A lysine on one helix of the flagellar protein FliT, from Methylococcales, stood out in this site: both chains of the starting antibody Fv converged on it. All structures and binding outcomes described here were predicted by computer, and none was measured.

Target sequence, possibly a single domain: MTNKITDLQQLIALSRQMLEKAESESWDELFVLEEQRRALIGLFFSEPVQQQYAEDVSVGIQSIMTIDRKLMELGLRKKLELEQTLHQIDQGKKAVKAYTD

Starting antibody: VH: EVQLQESGPSLVKPSQTLSLTCSVTGDSLGLFILSWIRKFPGNKLEYMGYIFSDGYTKYHPSLKSRISITRDTSKNQHYLQLSSVTTEDTATYYCANFDYDYWGEGTLVTVSA VL: DIVLTQSPATLSVTPGDSVSLSCRASQSIGTSLHWYQQKSHESPRLLIKYANERLSGIPSRFSGSGSGTDFTLSINSVETEDFGMYFCQQVYKTPETFGGGTKLEIK

Modelled complex:
Amino acid sequence: MTNKITDLQQLIALSRQMLEKAESESWDELFVLEEQRRALIGLFFSEPVQQQYAEDVSVGIQSIMTIDRKLMELGLRKKLELEQTLHQIDQGKKAVKAYTD
Amino acid sequence: EVQLQESGPSLVKPSQTLSLTCSVTGDSLGLFILSWIRKFPGNKLEYMGYIFSDGYTKYHPSLKSRISITRDTSKNQHYLQLSSVTTEDTATYYCANFDYDYWGEGTLVTVSA
Amino acid sequence: DIVLTQSPATLSVTPGDSVSLSCRASQSIGTSLHWYQQKSHESPRLLIKYANERLSGIPSRFSGSGSGTDFTLSINSVETEDFGMYFCQQVYKTPETFGGGTKLEIK
Repeated sequence: MTNKITDLQQLIALSRQMLEKAESESWDELFVLEEQRRALIGLFFSEPVQQQYAEDVSVGIQSIMTIDRKLMELGLRKKLELEQTLHQIDQGKKAVKAYTD
Repeated sequence: EVQLQESGPSLVKPSQTLSLTCSVTGDSLGLFILSWIRKFPGNKLEYMGYIFSDGYTKYHPSLKSRISITRDTSKNQHYLQLSSVTTEDTATYYCANFDYDYWGEGTLVTVSA
Repeated sequence: DIVLTQSPATLSVTPGDSVSLSCRASQSIGTSLHWYQQKSHESPRLLIKYANERLSGIPSRFSGSGSGTDFTLSINSVETEDFGMYFCQQVYKTPETFGGGTKLEIK
């Protein structure tokens, strides 16, 4: 069961690294980290947590959930920025087309 | 249940290093992510920095040259050091979790000659 | 750094009044805003997280609203235990900055 504790520590470290990449807008690196974390999450929850560790595991899971909430907010902001940029490009394309017609 | 308690000297002289400890209960695995916050006279709150369970730290840019946050995983203790203090560092110092739903009681540190 | 501006600085009210406290962010922070109450000689108490998510144990007379840059904490029918300081905090980006606070005091 030391593997469960080690896995949880790795999950928190991966989640922290994901948050760092999202804050620096390193989205390709974030995707790679997300894949690694998803695999470890699958392994972690494939076996039950022993009762003696339940409270401590809950602390770790809550930290991961908070990081995920922050990741979702940063991702939504980036999506909105891209939508605004695409709108500006589309308006510029329409303006150029009007000149060439 | 998670509980946080700050401790350390209540009086520090200018130019010295302020050193505080946050003791955490309810996290025997050392998974807690801890933040330090201070409240100045006049009710101004300032985030100072945090430390992740893997030892990664992030500091307020204005404090980066003077601050160190460390931890001892075997004791469930976290440490704040702030070097070269001035009277402007007089504040109540708190530790809190990453979610900010658990706070210590705070400890007032006065910086005076 | 993201600046949070709270207004008004002081609210003087009679118990039973309903009030609204404003927090305005210098840039969009989505819904990543927390509200705290702090009474004299106590630690901050988280009331509302993520703009409108009231924590368990917080009376239903407290509610939060807003997104983007403009946020409001509402207190319906202020009770005597509600007097004290109220702070907002953005949790969108580090450093997680706080507003300057609103003092809710008895008229």

Numbering runs sequentially along each chain shown. Residues marked heavy or light belong to the antibody, and all others to the target. The central Lys70 met heavy Phe98, light Val91 and light Glu96. The heavy chain extended toward Ile5, Arg16 and Asp56, while the light chain faced Arg69, Glu73, Leu74 and Arg77. Each variant was built on the running best, initially the starting antibody.

## Variant 1: light Ser32

Light serine 32, which grazed Glu73 from CDR-L1, was changed to asparagine. The variant matched the running best in predicted binding and was not kept. The amide lay against Glu73 and hydrogen-bonded to it, but light Thr31 lost its bonds to Glu73, and light Tyr92 its bond to Arg77. Gains and losses apparently cancelled.

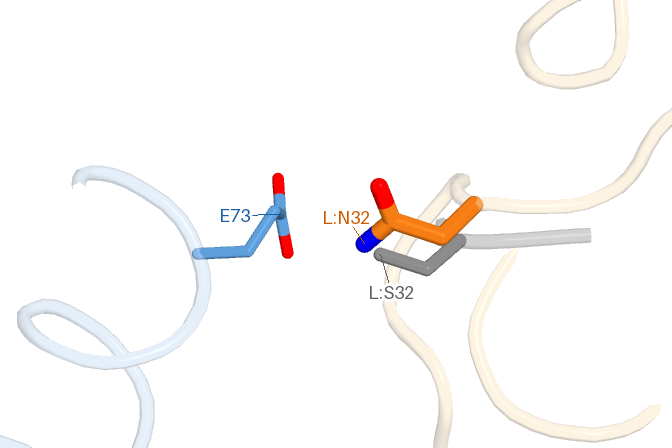
Light serine 32 to asparagine beside Glu73, with the old side chain gray, the new one orange and target residues blue. These views use one predicted model apiece and draw its polar contacts as dashes; some don't hold up in repeat predictions, and the text doesn't count them.

## Variant 2: heavy Asp99

Heavy aspartate 99 in CDR-H3, which touched and hydrogen-bonded to Thr66, was changed to tyrosine. The predicted association with the target was far weaker than in the running best. The complex could not be modelled reliably. A bulky ring probably suited this spot poorly compared with a compact hydrogen-bond acceptor.

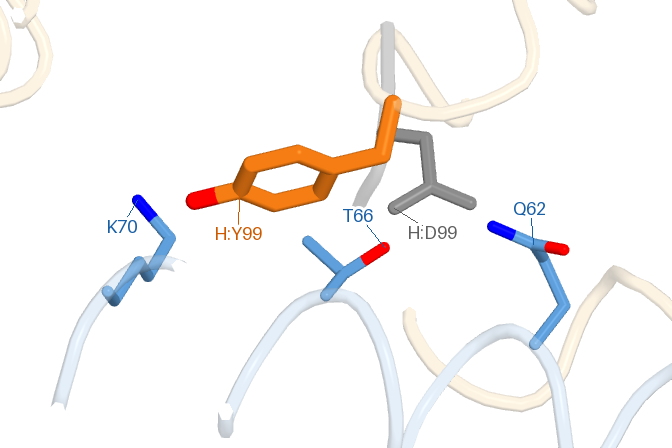
Heavy aspartate 99 to tyrosine, overlaid on the earlier pose, with Gln62, Thr66 and Lys70.

## Variant 3: light Val91 and Glu96

Light valine 91 and light glutamate 96, both in CDR-L3, were changed to tryptophan. The valine's backbone had hydrogen-bonded to Lys70, and the glutamate had formed a salt bridge with it. This binder was expected to bind far less avidly than the running best. No dependable pose emerged. Crowding and loss of the lysine's counter-charge were plausible causes, although neither mutation was tested alone.

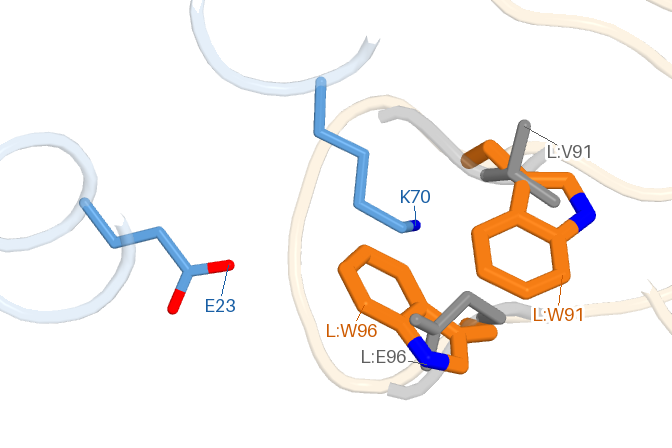
Light valine 91 and glutamate 96 to tryptophan, overlaid on the earlier pose, with Glu23 and Lys70.

## Variant 4: light Asn52

Light asparagine 52, a CDR-L2 residue without persistent target contact, was changed to aspartate. In the predictions, the variant was about level with the running best, which was retained. The aspartate also stayed clear of the target, so its charge probably had little to act on.

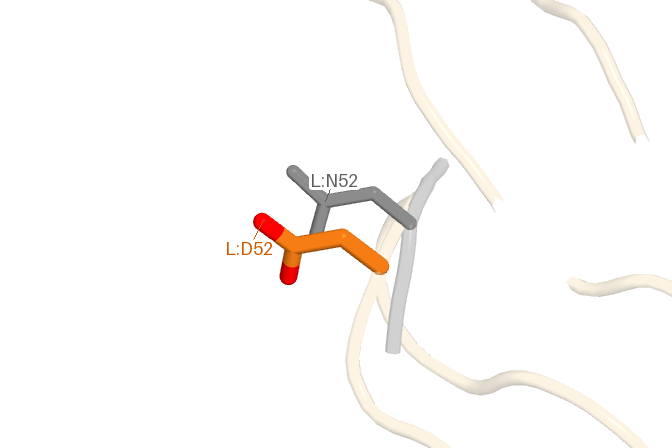
Light asparagine 52 to aspartate, with no target residue near enough to show.

## Variant 5: light Tyr92

Light tyrosine 92 was changed to phenylalanine. This CDR-L3 ring had rested against Glu73, Leu74 and Arg77, and had hydrogen-bonded to Arg77. Modelled binding was stronger, and the variant became the running best. Phenylalanine kept the same packing without the hydrogen bond. Leu74 and the aliphatic stems of its charged neighbours may have favored a nonpolar ring over one with a hydroxyl to desolvate.

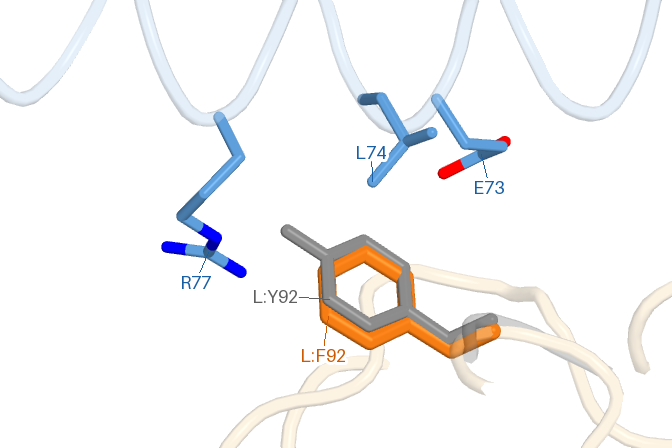
Light tyrosine 92 to phenylalanine, with Glu73, Leu74 and Arg77.

## Variant 6: heavy Asp99

Heavy aspartate 99, the hydrogen-bond partner of Thr66, was changed to serine. The resulting binder was predicted to hold the target less tightly than the running best. Serine made no lasting target contact. Since both a larger and a smaller polar residue had fallen short, the carboxylate's particular reach and charge seemed to matter.

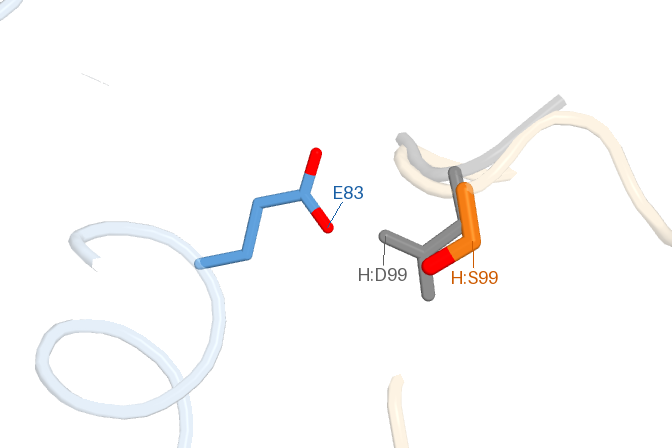
Heavy aspartate 99 to serine, with the old binder overlaid on the new pose and Glu83 shown.

## Variant 7: heavy Phe32

Heavy phenylalanine 32, in marginal contact with Val59 from CDR-H1, was changed to tyrosine. Its computed standing was about that of the running best, and it was not adopted. Tyrosine settled more fully against Val59, while heavy Leu31 lost Leu8 and heavy Ile33 lost Ser63. Packing appeared to have been redistributed without net benefit.

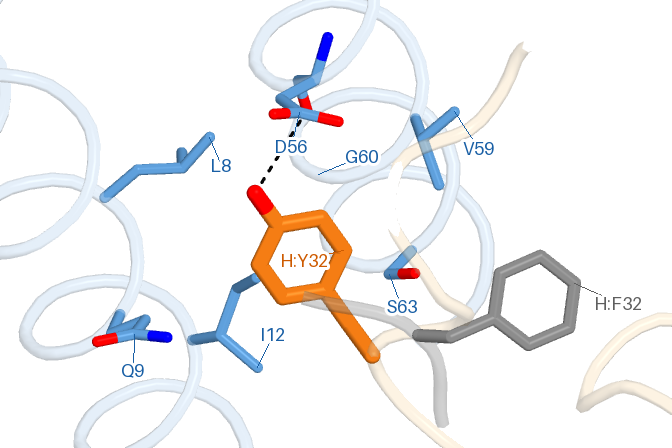
Heavy phenylalanine 32 to tyrosine, with nearby residues including Leu8, Val59 and Ser63.

## Variant 8: light Tyr50

Light tyrosine 50, which lay against Arg69 from CDR-L2, was changed to histidine. The interaction was predicted to be weaker than in the running best. Histidine still met Arg69, but heavy Leu29 lost Asp56 and heavy Ile33 lost Ser63. The smaller ring probably offered arginine a poorer surface than tyrosine's broad, electron-rich face.

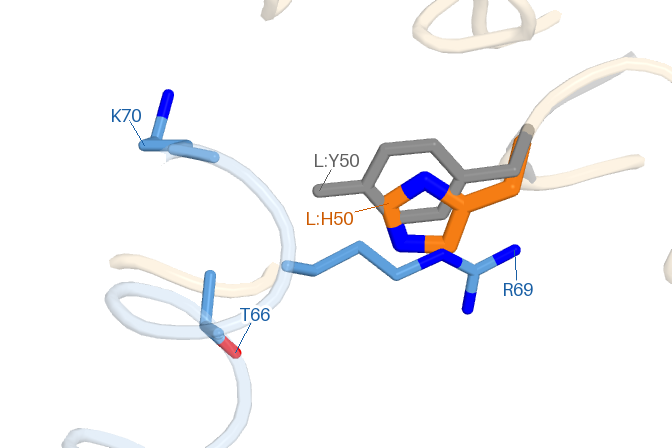
Light tyrosine 50 to histidine, with Thr66, Arg69 and Lys70.

## Variant 9: heavy Gly26

Heavy glycine 26, which brushed Asp56 from CDR-H1, was changed to aspartate. This binder was expected to engage the target far more weakly than the running best. The aspartate found no stable partner, and heavy Leu31 lost Leu8. These small changes did not explain so large a drop, though repulsion from Asp56 or loss of glycine's backbone freedom could have contributed.

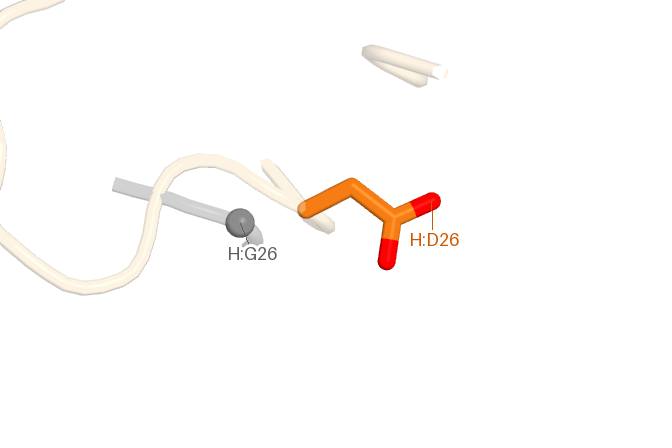
Heavy glycine 26 to aspartate, with no target residue within drawing range.

## Variant 10: heavy Phe98

Heavy phenylalanine 98 in CDR-H3, nestled against Thr66, Ile67 and Lys70, was changed to threonine. The variant fell far below the running best in predicted binding. Its placement on the target was uncertain. A short, polar side chain presumably could not cover the nonpolar surface that the ring had occupied at the centre of the site.

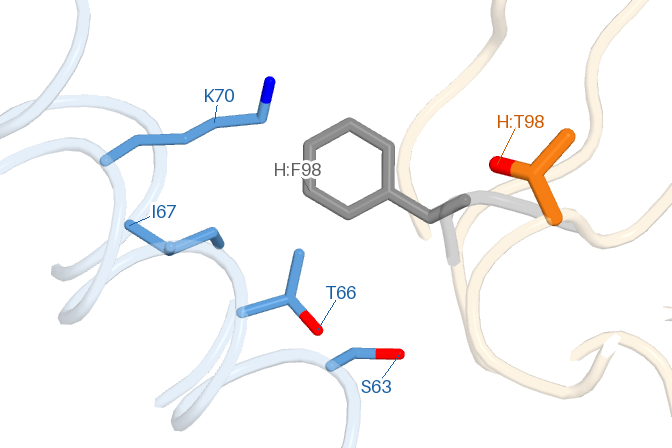
Heavy phenylalanine 98 to threonine, overlaid on the earlier pose, with Ser63, Thr66, Ile67 and Lys70.

## Variant 11: heavy Tyr56

Heavy tyrosine 56 was changed to aspartate. From CDR-H2, the tyrosine had contacted Arg16 and Glu20 and hydrogen-bonded to the latter. Computed binding was far weaker than in the running best. The antibody took a different pose, in which the aspartate formed a salt bridge with Arg77. Removing the ring and placing a negative charge near Glu20 probably disfavored the original arrangement.

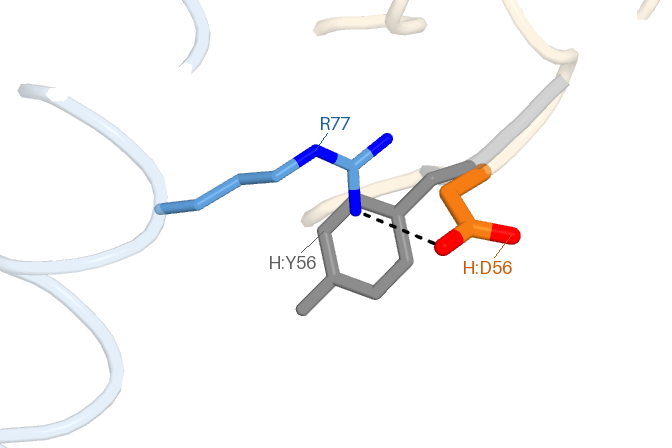
Heavy tyrosine 56 to aspartate, with the old binder overlaid on the new pose and Arg77 shown.

## Variant 12: heavy Phe52

Heavy phenylalanine 52 in CDR-H2, which spanned Arg16 and Ile67, was changed to leucine. The binder was predicted to bind much less avidly than the running best. No trustworthy complex was obtained. Hydrophobicity alone seemed insufficient here, perhaps because a flat ring could both lie along the arginine and reach the isoleucine.

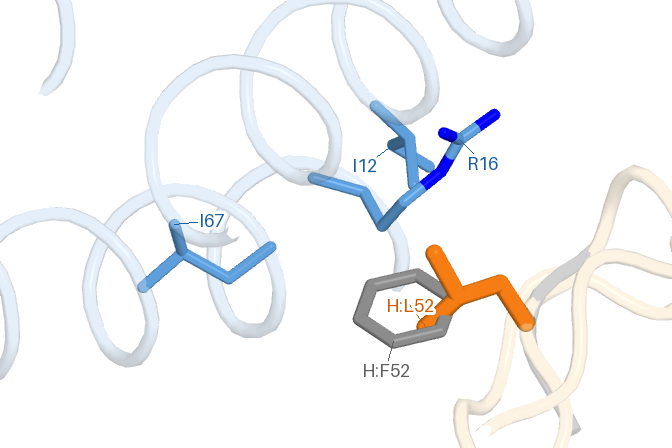
Heavy phenylalanine 52 to leucine, with Ile12, Arg16 and Ile67.

## Variant 13: heavy Gly30 and light Asn52

Heavy glycine 30 in CDR-H1 was changed to leucine, and light asparagine 52 to threonine. Neither original residue had consistently touched the target. The pair outperformed the running best in the predictions, and both mutations were carried forward.

The leucine lightly touched Ile5 and Gln9, whereas the threonine remained out of contact. Heavy Ser28 gained Val59, and light Gln27 hydrogen-bonded to Arg77. Heavy Leu29 lost Ile5 and Asp56, and heavy Asp27 now lay near the like-charged Glu55 instead of Asp56. A reseated CDR-H1 may have helped, but the gain could not be assigned to either mutation.

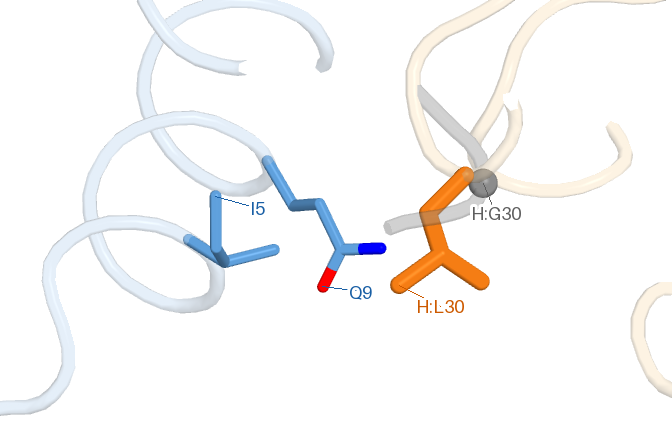
Heavy glycine 30 to leucine, with Ile5 and Gln9.

## Variant 14: heavy Asp99 and light Thr94

Heavy aspartate 99, still hydrogen-bonded to Thr66, was changed to glutamine, and light threonine 94, which skimmed Glu23 from CDR-L3, to arginine. The modelled interaction was far weaker than in the running best. The pose was too uncertain to assign contacts. The result agreed with the earlier replacements of heavy Asp99, although the arginine's contribution remained unknown.

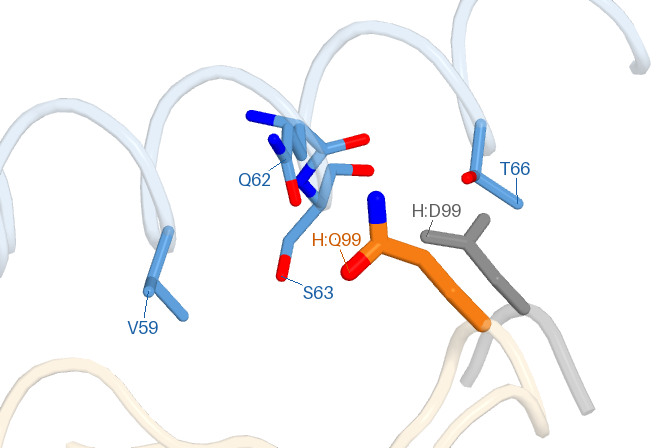
Heavy aspartate 99 to glutamine, with Val59, Gln62, Ser63 and Thr66.

## Variant 15: light Tyr50

Light tyrosine 50, the aromatic partner of Arg69, was changed to glutamate. This binder was expected to bind far less tightly than the running best. Glutamate touched Arg69 without forming a salt bridge, and light Glu53 lost its own bridge to that arginine. The contacts of heavy Ser28 with Val59 and light Gln27 with Arg77 also disappeared. Together with the histidine result, this suggested that a broad aromatic face mattered more here than an opposite charge.

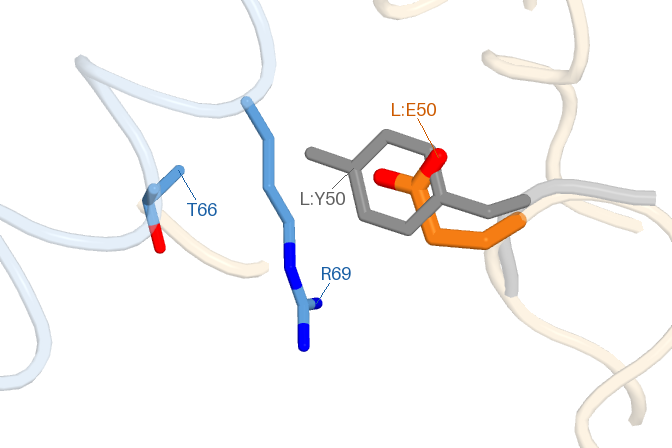
Light tyrosine 50 to glutamate, with Thr66 and Arg69.

## Variant 16: heavy Leu34

Heavy leucine 34, a CDR-H1 residue with no sustained target contact, was changed to alanine. The variant surpassed the running best in predicted binding and replaced it. Alanine made no contact either, but heavy Leu30 now rested against Ile5 and Tyr53, and the backbone of heavy Leu29 hydrogen-bonded to Asp56. Heavy Tyr56 lost its packing with Glu20, as did heavy Phe98 with Lys70. The effect was presumably indirect, with the smaller side chain letting CDR-H1 settle differently.

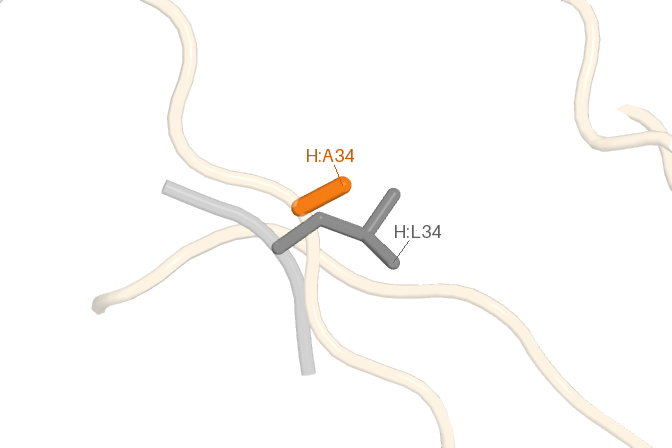
Heavy leucine 34 to alanine, with no target residue close enough to appear.

## Variant 17: light Glu53

Light glutamate 53 in CDR-L2, salt-bridged to Arg69, was changed to glutamine. Predicted binding was far weaker than in the running best. Glutamine only grazed Arg69. Heavy Leu30 lost Tyr53, heavy Ser53 its hydrogen bond to Gln9, and light Thr31 its backbone bond to Glu73. Because the two side chains are similar in size, the missing charge was the likely cause.

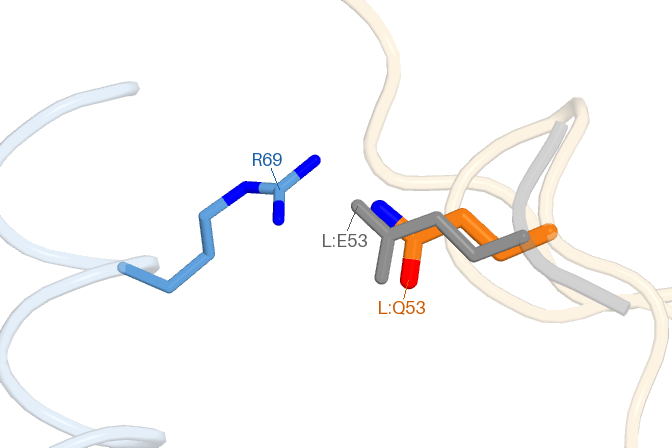
Light glutamate 53 to glutamine, with Arg69.

## The final design and its interface

The overall best was variant 16, combining light tyrosine 92 to phenylalanine, heavy glycine 30 to leucine, light asparagine 52 to threonine and heavy leucine 34 to alanine. Its interface was confidently modelled, and its predicted binding was far better than that of the starting antibody.

Final antibody: VH: EVQLQESGPSLVKPSQTLSLTCSVTGDSLLLFIASWIRKFPGNKLEYMGYIFSDGYTKYHPSLKSRISITRDTSKNQHYLQLSSVTTEDTATYYCANFDYDYWGEGTLVTVSA VL: DIVLTQSPATLSVTPGDSVSLSCRASQSIGTSLHWYQQKSHESPRLLIKYATERLSGIPSRFSGSGSGTDFTLSINSVETEDFGMYFCQQVFKTPETFGGGTKLEIK

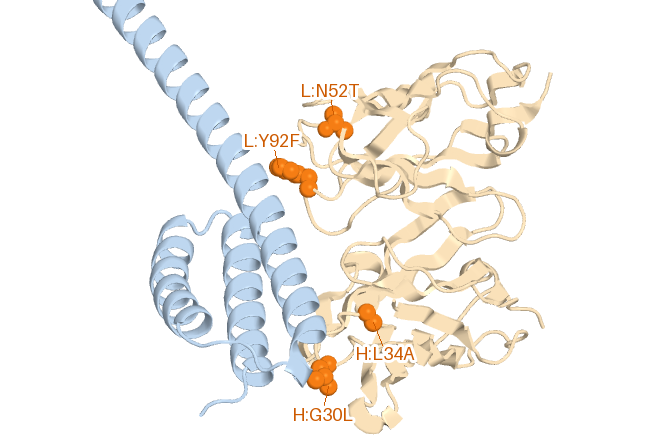
The final complex, with the target pale blue, the binder pale orange and side chains differing from the start as orange spheres.

The predictions favored aromatic rings across this helical surface: heavy Phe98 over Ser63, Thr66 and Ile67, heavy Phe52 and Tyr56 along Arg16, light Tyr50 against Arg69, and light Phe92, without a hydroxyl, beside Leu74. They also favored well-placed carboxylates, namely heavy Asp99 at Thr66 and light Glu53 at Arg69. The salt bridge from light Glu96 to Lys70 persisted but was never tested alone, and those from heavy Asp54 to Arg16 and heavy Lys58 to Glu23 went untested. Around Ile5, the best model used heavy Leu30 and Leu31, with a small residue at heavy position 34.

The predictions disfavored exchanging the central rings for smaller or acidic residues, replacing heavy Asp99, neutralizing light Glu53, placing tryptophans together at light positions 91 and 96, and introducing an acid at heavy position 26, near the target's Asp56.